# Mutating an antibody against a Bacteroidales HU protein

The target was an HU family DNA-binding protein from Bacteroidales: MNKRELTKKVAERSGHTQATSALIINTFISCILESLEAGEKVTIQDFGTLAVKQQKTRERFNLITKKVEKYSSYDYIKFITSKSLKNKQKERSLATKE

The starting antibody Fv, numbered sequentially along each chain, was: VH: QVQLQQSRAELARPGASVKMSCKASGYSFTFFRIQWVKQRPGQALEWIGYIFMLAPIPKNNQKFKDKATLTADKSSSTAYMQLSSLTSDDSAVYYCARSFFRDRYWGQGTTLTVSS VL: DIVLTQSPAILSVTPGDSVSLSCRASQSDKKSNHWYQQRSHESPRLLITYVSRLASGIPSRFSGNGSGTDFTLNINSVETEDFGMYFCQQPYGGTLTFGGGTKLEIK

Predicted starting complex, target first:
């Protein structure tokens, strides 16, 4: 399921048009990204947290070029599932195993 | 490779309006802002505002709220800035810039000259 | 609103000198200070992101450091192509705030 399909589903369930639903969803994503750019975490209770994490700079010897090469640090966005949601998943898994 | 191509230099009379463009090209990536910046000769860079291409509701510097109107056309990957009620103080180079986290790519600038 | 104060306004040096340019913010911001170079009649060029991260294609003689409200751009062994304007910039709430600039000129 991609964003277009999810937007259609949101429109159907909310009673809004697909155009209005798309605008709201795109604005929601944009607000999340803006907060992350400012160095803030975005937490949705009982769901999870979006946070920017950093991969540190490292060096590797390249066997092909015969040189030590530096790999620059970079940022990535991580989703961290909330503890409450993880606990609900564990309860379901335990019930299935019995 | 990402490139920002701005429209050609403009010559305008006081009281007129002008609309500039900034076209982004390269690999398609929709989560970026187009920033607009003013620079008068010999002066510092001054932020006008930005627009997200994905959600084209602009955010303006309050100083420029009645001067600059920011719009975007997602299908052509082009952002626009219209300057209204031109005065000699609007004579400047106007830059667009693509921003997203660490990315900062600048257009070449559009020179506006307002003269009677 | 954040105000960025750059000093000195003008810095006259001989090629080969090492220099430091200062940027002071009116408010503490998380590591979001950026540095730009602008040569005469050119667009700004990104040098440093997030205080100390060198931008792609920028020579290692450029470096940045700082924390809180005080930030520094360092140029080790200035080269002739380094003369021009230098601006610090901070996003505050996703906006672009620029300092007044430091002109690096030949002595």
């Amino acid at each position: 399921m991609n964003k277009r399909e999810l937007t259609k589903k949101v429109a159907e369930r909310s009673g809004h048009t697909q155009a209005t639903s798309a605008l709201i969803i795109n604005t929601f994503i944009s607000c999340i990204l803006e907060s992350l750019e400012a160095g803030e975490k975005v937490t949705i209770q009982d769901f999870g947290t979006l946070a920017v994490k950093q991969q540190k700079t490292r060096e590797r010897f390249n066997l092909i070029t015969k040189k030590v090469e530096k790999y620059s640090s970079y940022d990535y966005i991580k989703f961290i599932t909330s503890k409450s949601l993880k606990n609900k998943q564990k309860e379901r898994s335990l019930a299935t195993k019995e | 490779q990402v490139q920002l191509q701005q429209s050609r230099a403009e010559l305008a009379r006081p009281g007129a309006s002008v609309k500039m463009s900034c076209k982004a090209s390269g690999y398609s990536f929709t989560f970026f802002r187009i920033q607009w910046v003013k620079q008068r000769p010999g002066q510092a860079l001054e932020w006008i505002g930005y627009i997200f291409m994905l959600a084209p509701i602009p955010k303006n510097n309050q100083k420029f709220k009645d001067k600059a109107t920011l719009t975007a056309d997602k299908s052509s990957s082009t952002a626009y800035m219209q300057l209204s009620s031109l005065t000699s103080d609007d004579s400047a180079v106007y830059y667009c810039a693509r921003s997203f986290f660490r990315d900062r790519y600048w257009g070449q600038g559009t020179t506006l000259t307002v003269s009677s | 609103d954040i105000v960025l104060t750059q000093s000195p306004a003008i810095l006259s040096v001989t090629p080969g000198d090492s220099v430091s340019l200062s940027c002071r913010a009116s408010q503490s911001d998380k590591k979001s200070n950026h540095w730009y170079q602008q040569r005469s009649h050119e667009s700004p060029r990104l040098l440093i992101t997030y205080v100390s991260r060198l931008a792609s294609g920028i020579p290692s003689r450029f470096s940045g450091n700082g924390s809180g409200t005080d930030f520094t751009l360092n140029i080790n062994s200035v080269e002739t192509e380094d003369f021009g304007m230098y601006f610090c910039q901070q996003p505050y709430g996703g906006t672009l705030t620029f300092g007044g600039g430091t002109k690096l000129e030949i002595k």

All structures and binding effects here are model predictions, not experimental findings.

1. The first variant combined heavy F101L, light R53N and light G93D. Heavy F101 had packed against target L36, E37, V52 and I77, light R53 had paired with target D75, and light G93 had no steady partner. It underperformed the starting design in silico. Heavy R102 took over D75, but the leucine packed only against I77, so lost hydrophobic contact was a plausible cause.

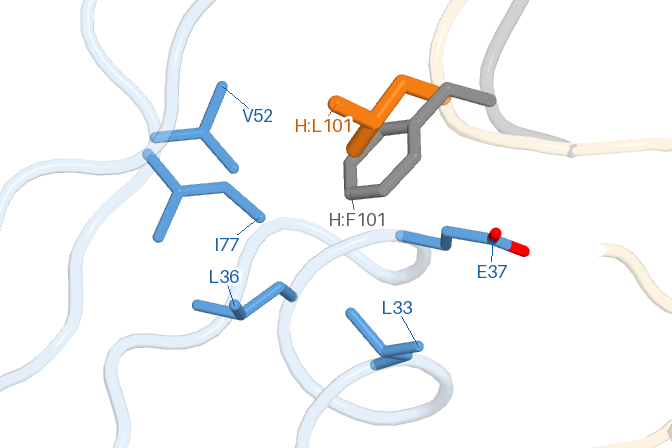
Heavy F101L near target L33, L36, E37, V52 and I77, with old side chains gray, new ones orange and target residues blue. Throughout, dashed lines are the polar contacts of just the one model drawn; the description keeps to bonds found in a majority of the models.

2. Heavy Y50F, L54A and F100R changed a hydrogen-bond partner of target E34 and residues resting on target N26 and L33, respectively. Together they were predicted to impair binding. Hydrogen bonds to E34 and N26 disappeared and the arginine only grazed E37; any of these changes could have mattered.

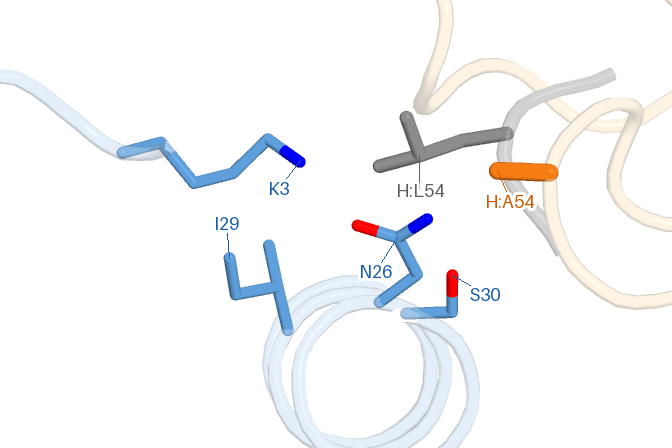
Heavy L54A with target K3, N26, I29 and S30.

3. Heavy R33N, F100L and F101Y altered the salt bridge to target E37 and both phenylalanines on the hydrophobic patch around target L33 and L36. This variant fell far behind in silico. No reliable pose emerged, leaving no contacts to explain why.

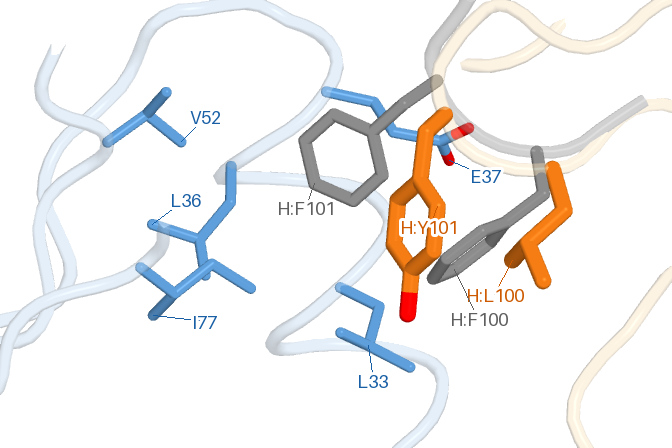
Heavy F101Y and F100L laid onto the earlier pose, by target L33, L36, E37, V52 and I77.

4. Next came heavy R33K, Y50M and F100L, at positions touching target E37, E34 and L33. Predicted binding was essentially unchanged, and the starting design remained the incumbent. Lysine kept the salt bridge, methionine lay against E34 and leucine covered L33, suggesting that similar chemistry sufficed. Heavy K59 also paired with E34.

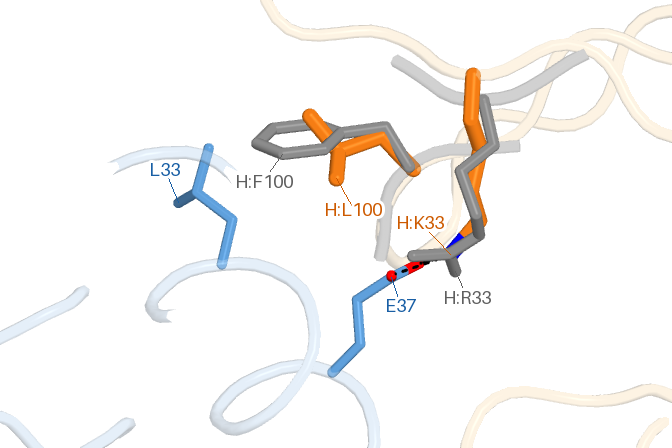
Heavy F100L and R33K by target L33 and E37, with the old binder laid onto the new pose.

5. Heavy R33K returned with heavy F52L and F101T, changing the partners of target E37, S30 and the hydrophobic patch. The variant underperformed badly in silico and had no dependable pose. Since R33K had been tolerated in variant 4, suspicion fell on the lost aromatic rings.

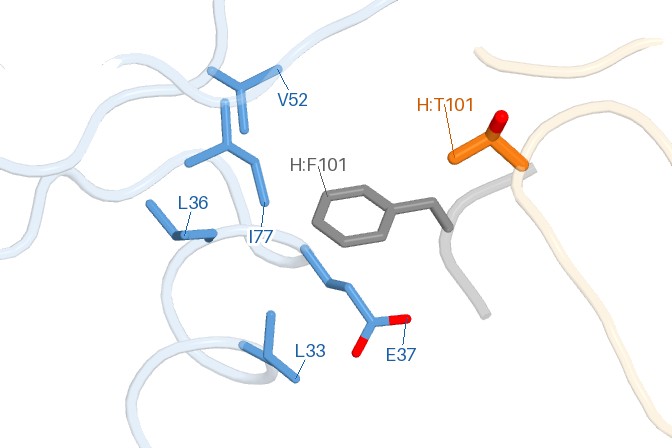
Heavy F101T laid onto the earlier pose, among target L33, L36, E37, V52 and I77.

6. Among light V51A, R53N and P91N, only the arginine had held a steady contact, its salt bridge to target D75. The trio outperformed the incumbent in silico and was carried forward. Heavy R102 again took over D75, light N91 approached target E37 and A38, and light S32 hydrogen-bonded to the A38 backbone. That added grip on the helix end may have helped.

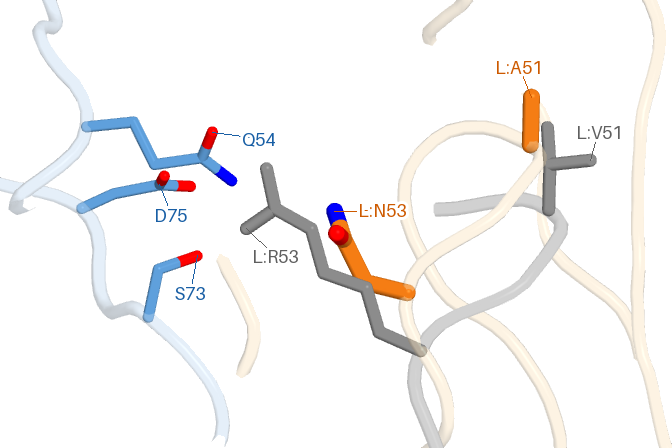
Light R53N and V51A with target Q54, S73 and D75.

7. Heavy F52D replaced a ring resting on target S30, while heavy S99F and light K30G changed residues that brushed target E37 and A38/G39, respectively. This set was predicted to improve binding and became the incumbent. The aspartate hydrogen-bonded to S30, plausibly a better match for a hydroxyl, and heavy P56 reached target L23. Heavy F100 lost L33 and heavy F101 lost I77 and its backbone bond to E37, so the gain involved trade-offs.

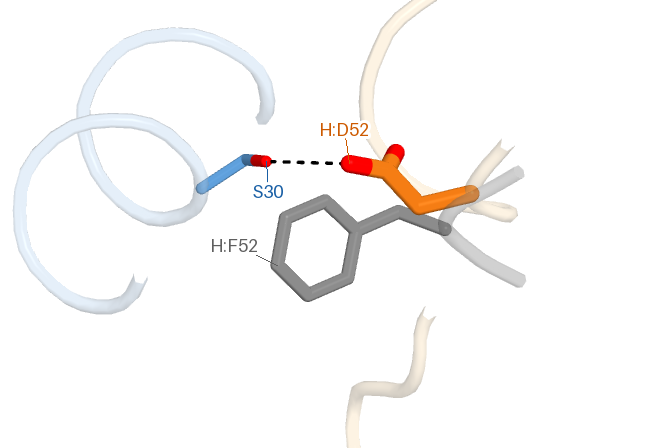
Heavy F52D beside target S30.

8. Heavy F101L was combined with heavy P58T and light G94S. The phenylalanine now covered target L33, L36, E37 and V52, the proline had no steady partner, and the glycine skimmed E34 and A38. The result underperformed in silico. Leucine packed only on V52, though it bonded to E37 through the backbone, and heavy R33 switched its salt bridge from E37 to E34. The smaller side chain apparently covered the patch less well.

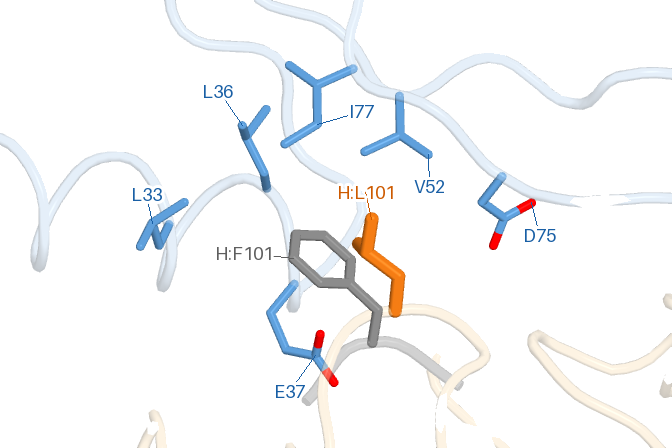
Heavy F101L among target L33, L36, E37, V52, D75 and I77.

9. Heavy K59E reversed a charge paired with target E34, and light S32L enlarged a residue beside target E37 and A38. The pair was predicted to impair binding severely. Leucine packed on A38, but the glutamate found no partner and heavy R33 again left E37 for E34. Charge repulsion from E34 may have contributed.

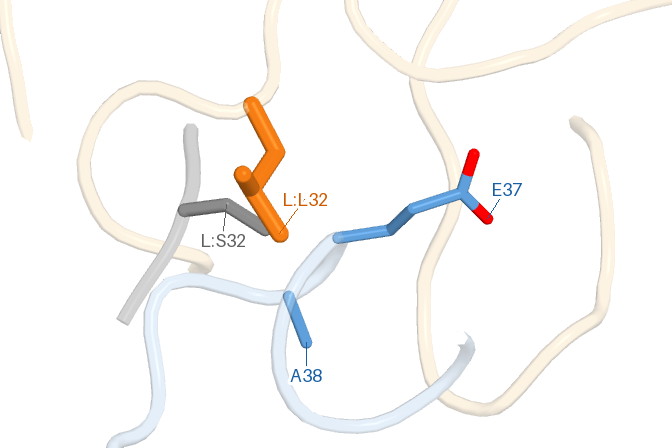
Light S32L by target E37 and A38.

10. Heavy Y50L and F101P replaced the tyrosine bonded to target E34 and the ring on the hydrophobic patch. In silico, they underperformed by a wide margin. Leucine lost E34, while proline touched E37 and V52 but neither L33 nor L36, probably weakening both sites at once.

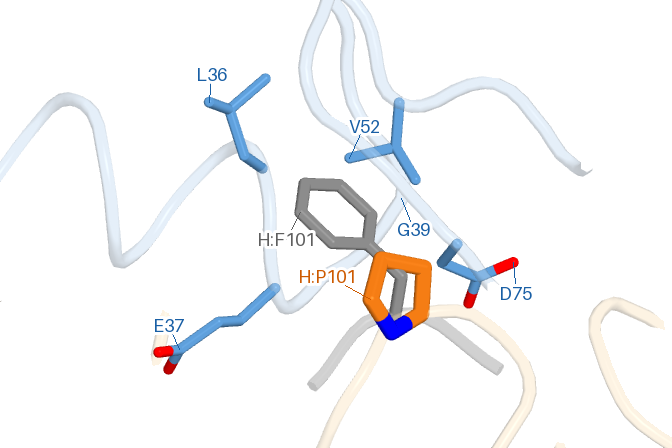
Heavy F101P by target L36, E37, G39, V52 and D75, with the old binder laid onto the new pose.

11. Heavy R33A and light Y50D changed two partners of target E37: the arginine bridged its side chain and also touched S30 and E34, while the tyrosine bonded to its backbone. Predicted binding dropped sharply, with no trustworthy pose. Removing a positive charge and adding a negative one presumably suited this acidic surface poorly.

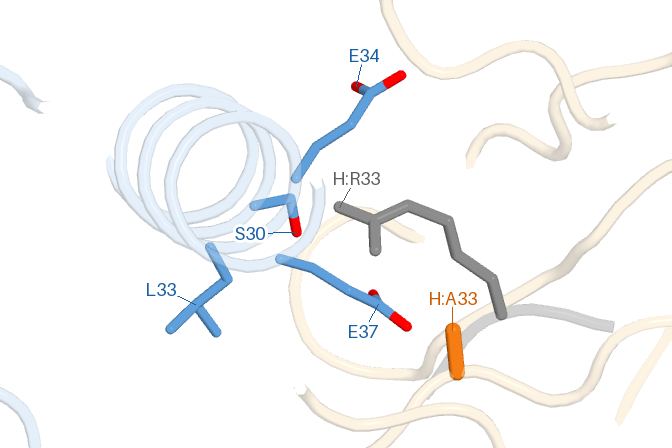
Heavy R33A with target S30, L33, E34 and E37.

12. Heavy F31L and F101L exchanged rings that sat on target I29 and L33 and on the adjoining patch. This variant underperformed the incumbent in silico. Heavy L31 made no steady contact and heavy L101 touched V52 and D75, suggesting that leucine lacked the reach to cover L33 from either position.

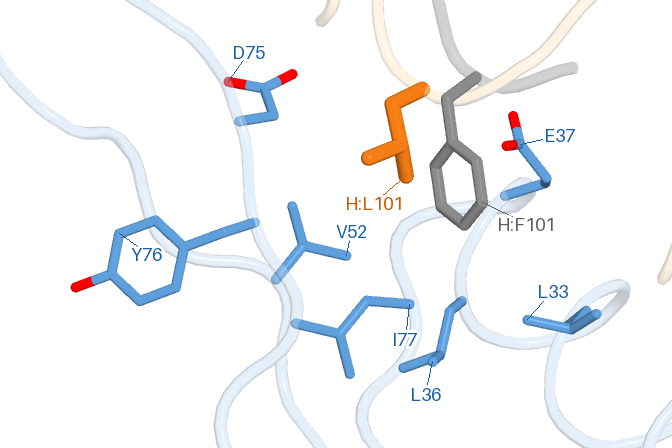
Heavy F101L among target L33, L36, E37, V52, D75, Y76 and I77.

13. Heavy F101H, light Y50D and light G94F altered residues on the target's hydrophobic patch, at its E37 backbone and near its E34 and A38, respectively. The combination was predicted to impair binding greatly. Without a credible pose, the contacts offered no explanation.

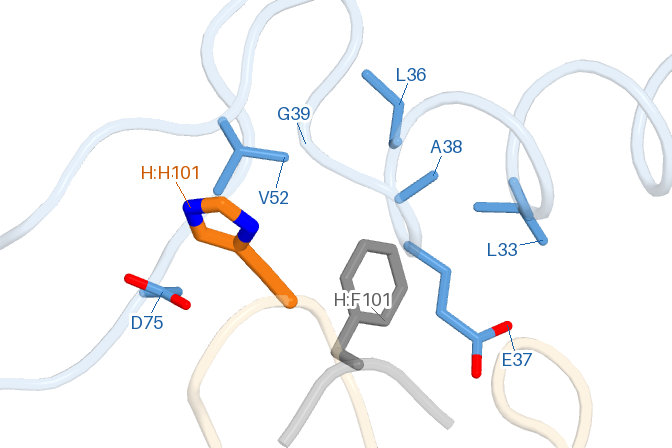
Heavy F101H with target L33, L36, E37, A38, G39, V52 and D75.

14. Heavy S28D and light Y92R changed two residues with no steady target contact. They outperformed the incumbent in silico and were both kept. The arginine formed a salt bridge with target E40, light N91 bonded to the E37 backbone, and heavy A55 met target T27. The aspartate stayed unengaged, making the new charge pair the likelier contributor, though it was not tested alone.

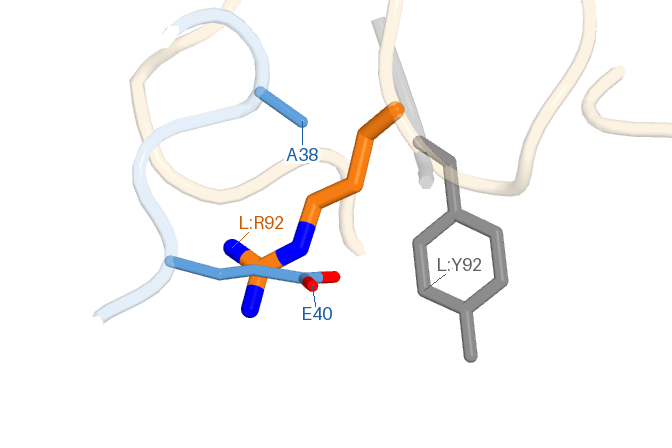
Light Y92R with target A38 and E40.

15. Heavy Y50N and F101E replaced the aromatics on target E34 and on target L33, L36 and E37. The variant underperformed heavily in silico. Asparagine did not reach E34, and the glutamate sat by V52 and D75, likely exchanging hydrophobic packing for repulsion from the aspartate.

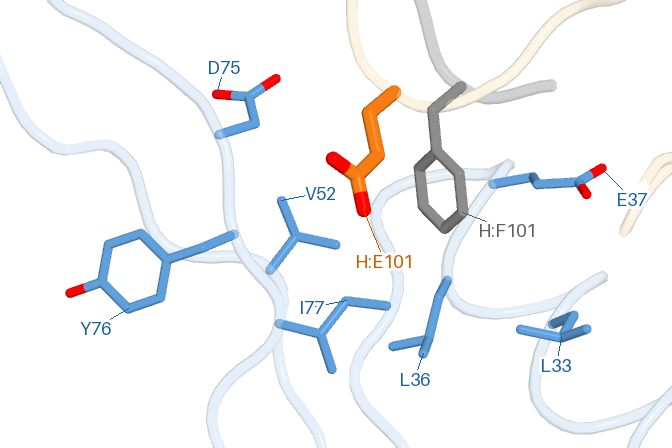
Heavy F101E among target L33, L36, E37, V52, D75, Y76 and I77.

16. Heavy F100S shrank a residue that only grazed target E37, while light Y50T replaced one that packed on E37 and bonded to its backbone. A large loss of binding was predicted. Threonine merely brushed target G39, and light N91 lost its own bond to E37, suggesting that the tyrosine's length mattered.

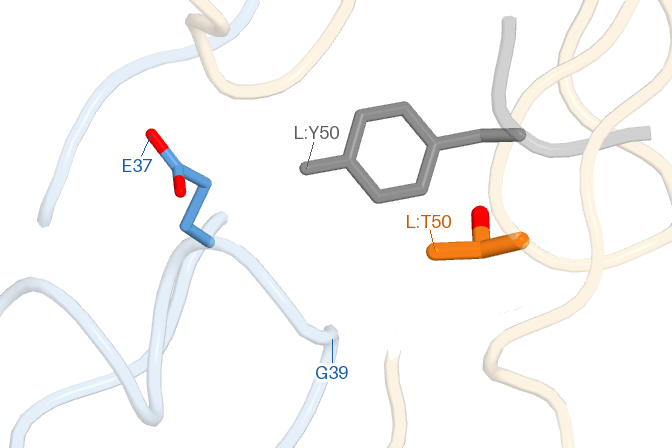
Light Y50T with target E37 and G39.

Variant 14 was the best overall. It carried light V51A, R53N and P91N, then heavy F52D, heavy S99F and light K30G, and finally heavy S28D and light Y92R. It far outperformed the start in silico, with moderate confidence in its modelled interface.

Its sequence was: VH: QVQLQQSRAELARPGASVKMSCKASGYDFTFFRIQWVKQRPGQALEWIGYIDMLAPIPKNNQKFKDKATLTADKSSSTAYMQLSSLTSDDSAVYYCARFFFRDRYWGQGTTLTVSS VL: DIVLTQSPAILSVTPGDSVSLSCRASQSDGKSNHWYQQRSHESPRLLITYASNLASGIPSRFSGNGSGTDFTLNINSVETEDFGMYFCQQNRGGTLTFGGGTKLEIK

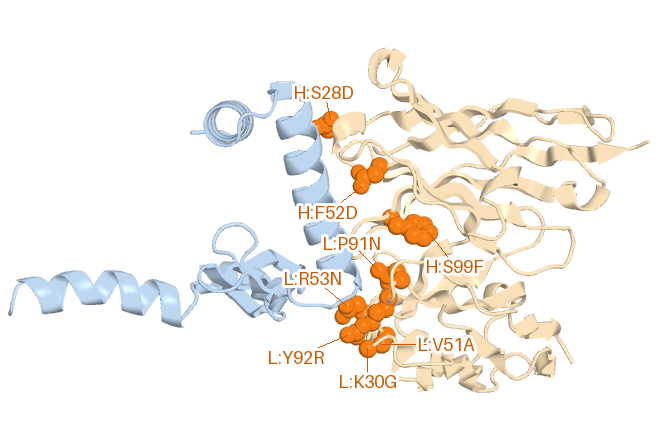
The final complex, with the target pale blue, the binder pale orange and side chains differing from the start as orange spheres.

The predictions favored phenylalanine at heavy 101, over target L33, L36 and E37, with heavy F31 also covering L33. Every variant replacing heavy F101 did worse, although each carried other mutations. Around that patch they favored positive charges facing the target's acids: heavy R33 at E37 (lysine was tolerated once), heavy R102 at D75 and light R92 at E40. Hydrogen bonds came from heavy D52 to target S30, heavy Y50 to target E34, and light Y50, N91 and S32 to the backbone of target E37 and A38. Heavy L54, A55 and P56 added nonpolar packing along target L23 to S30.

The predictions argued against shrinking heavy F101 or making it polar, removing the charge at heavy 33, and putting short side chains at either Y50, though methionine was tolerated in the heavy chain. They also disfavored new acidic residues facing target E34, E37 or D75.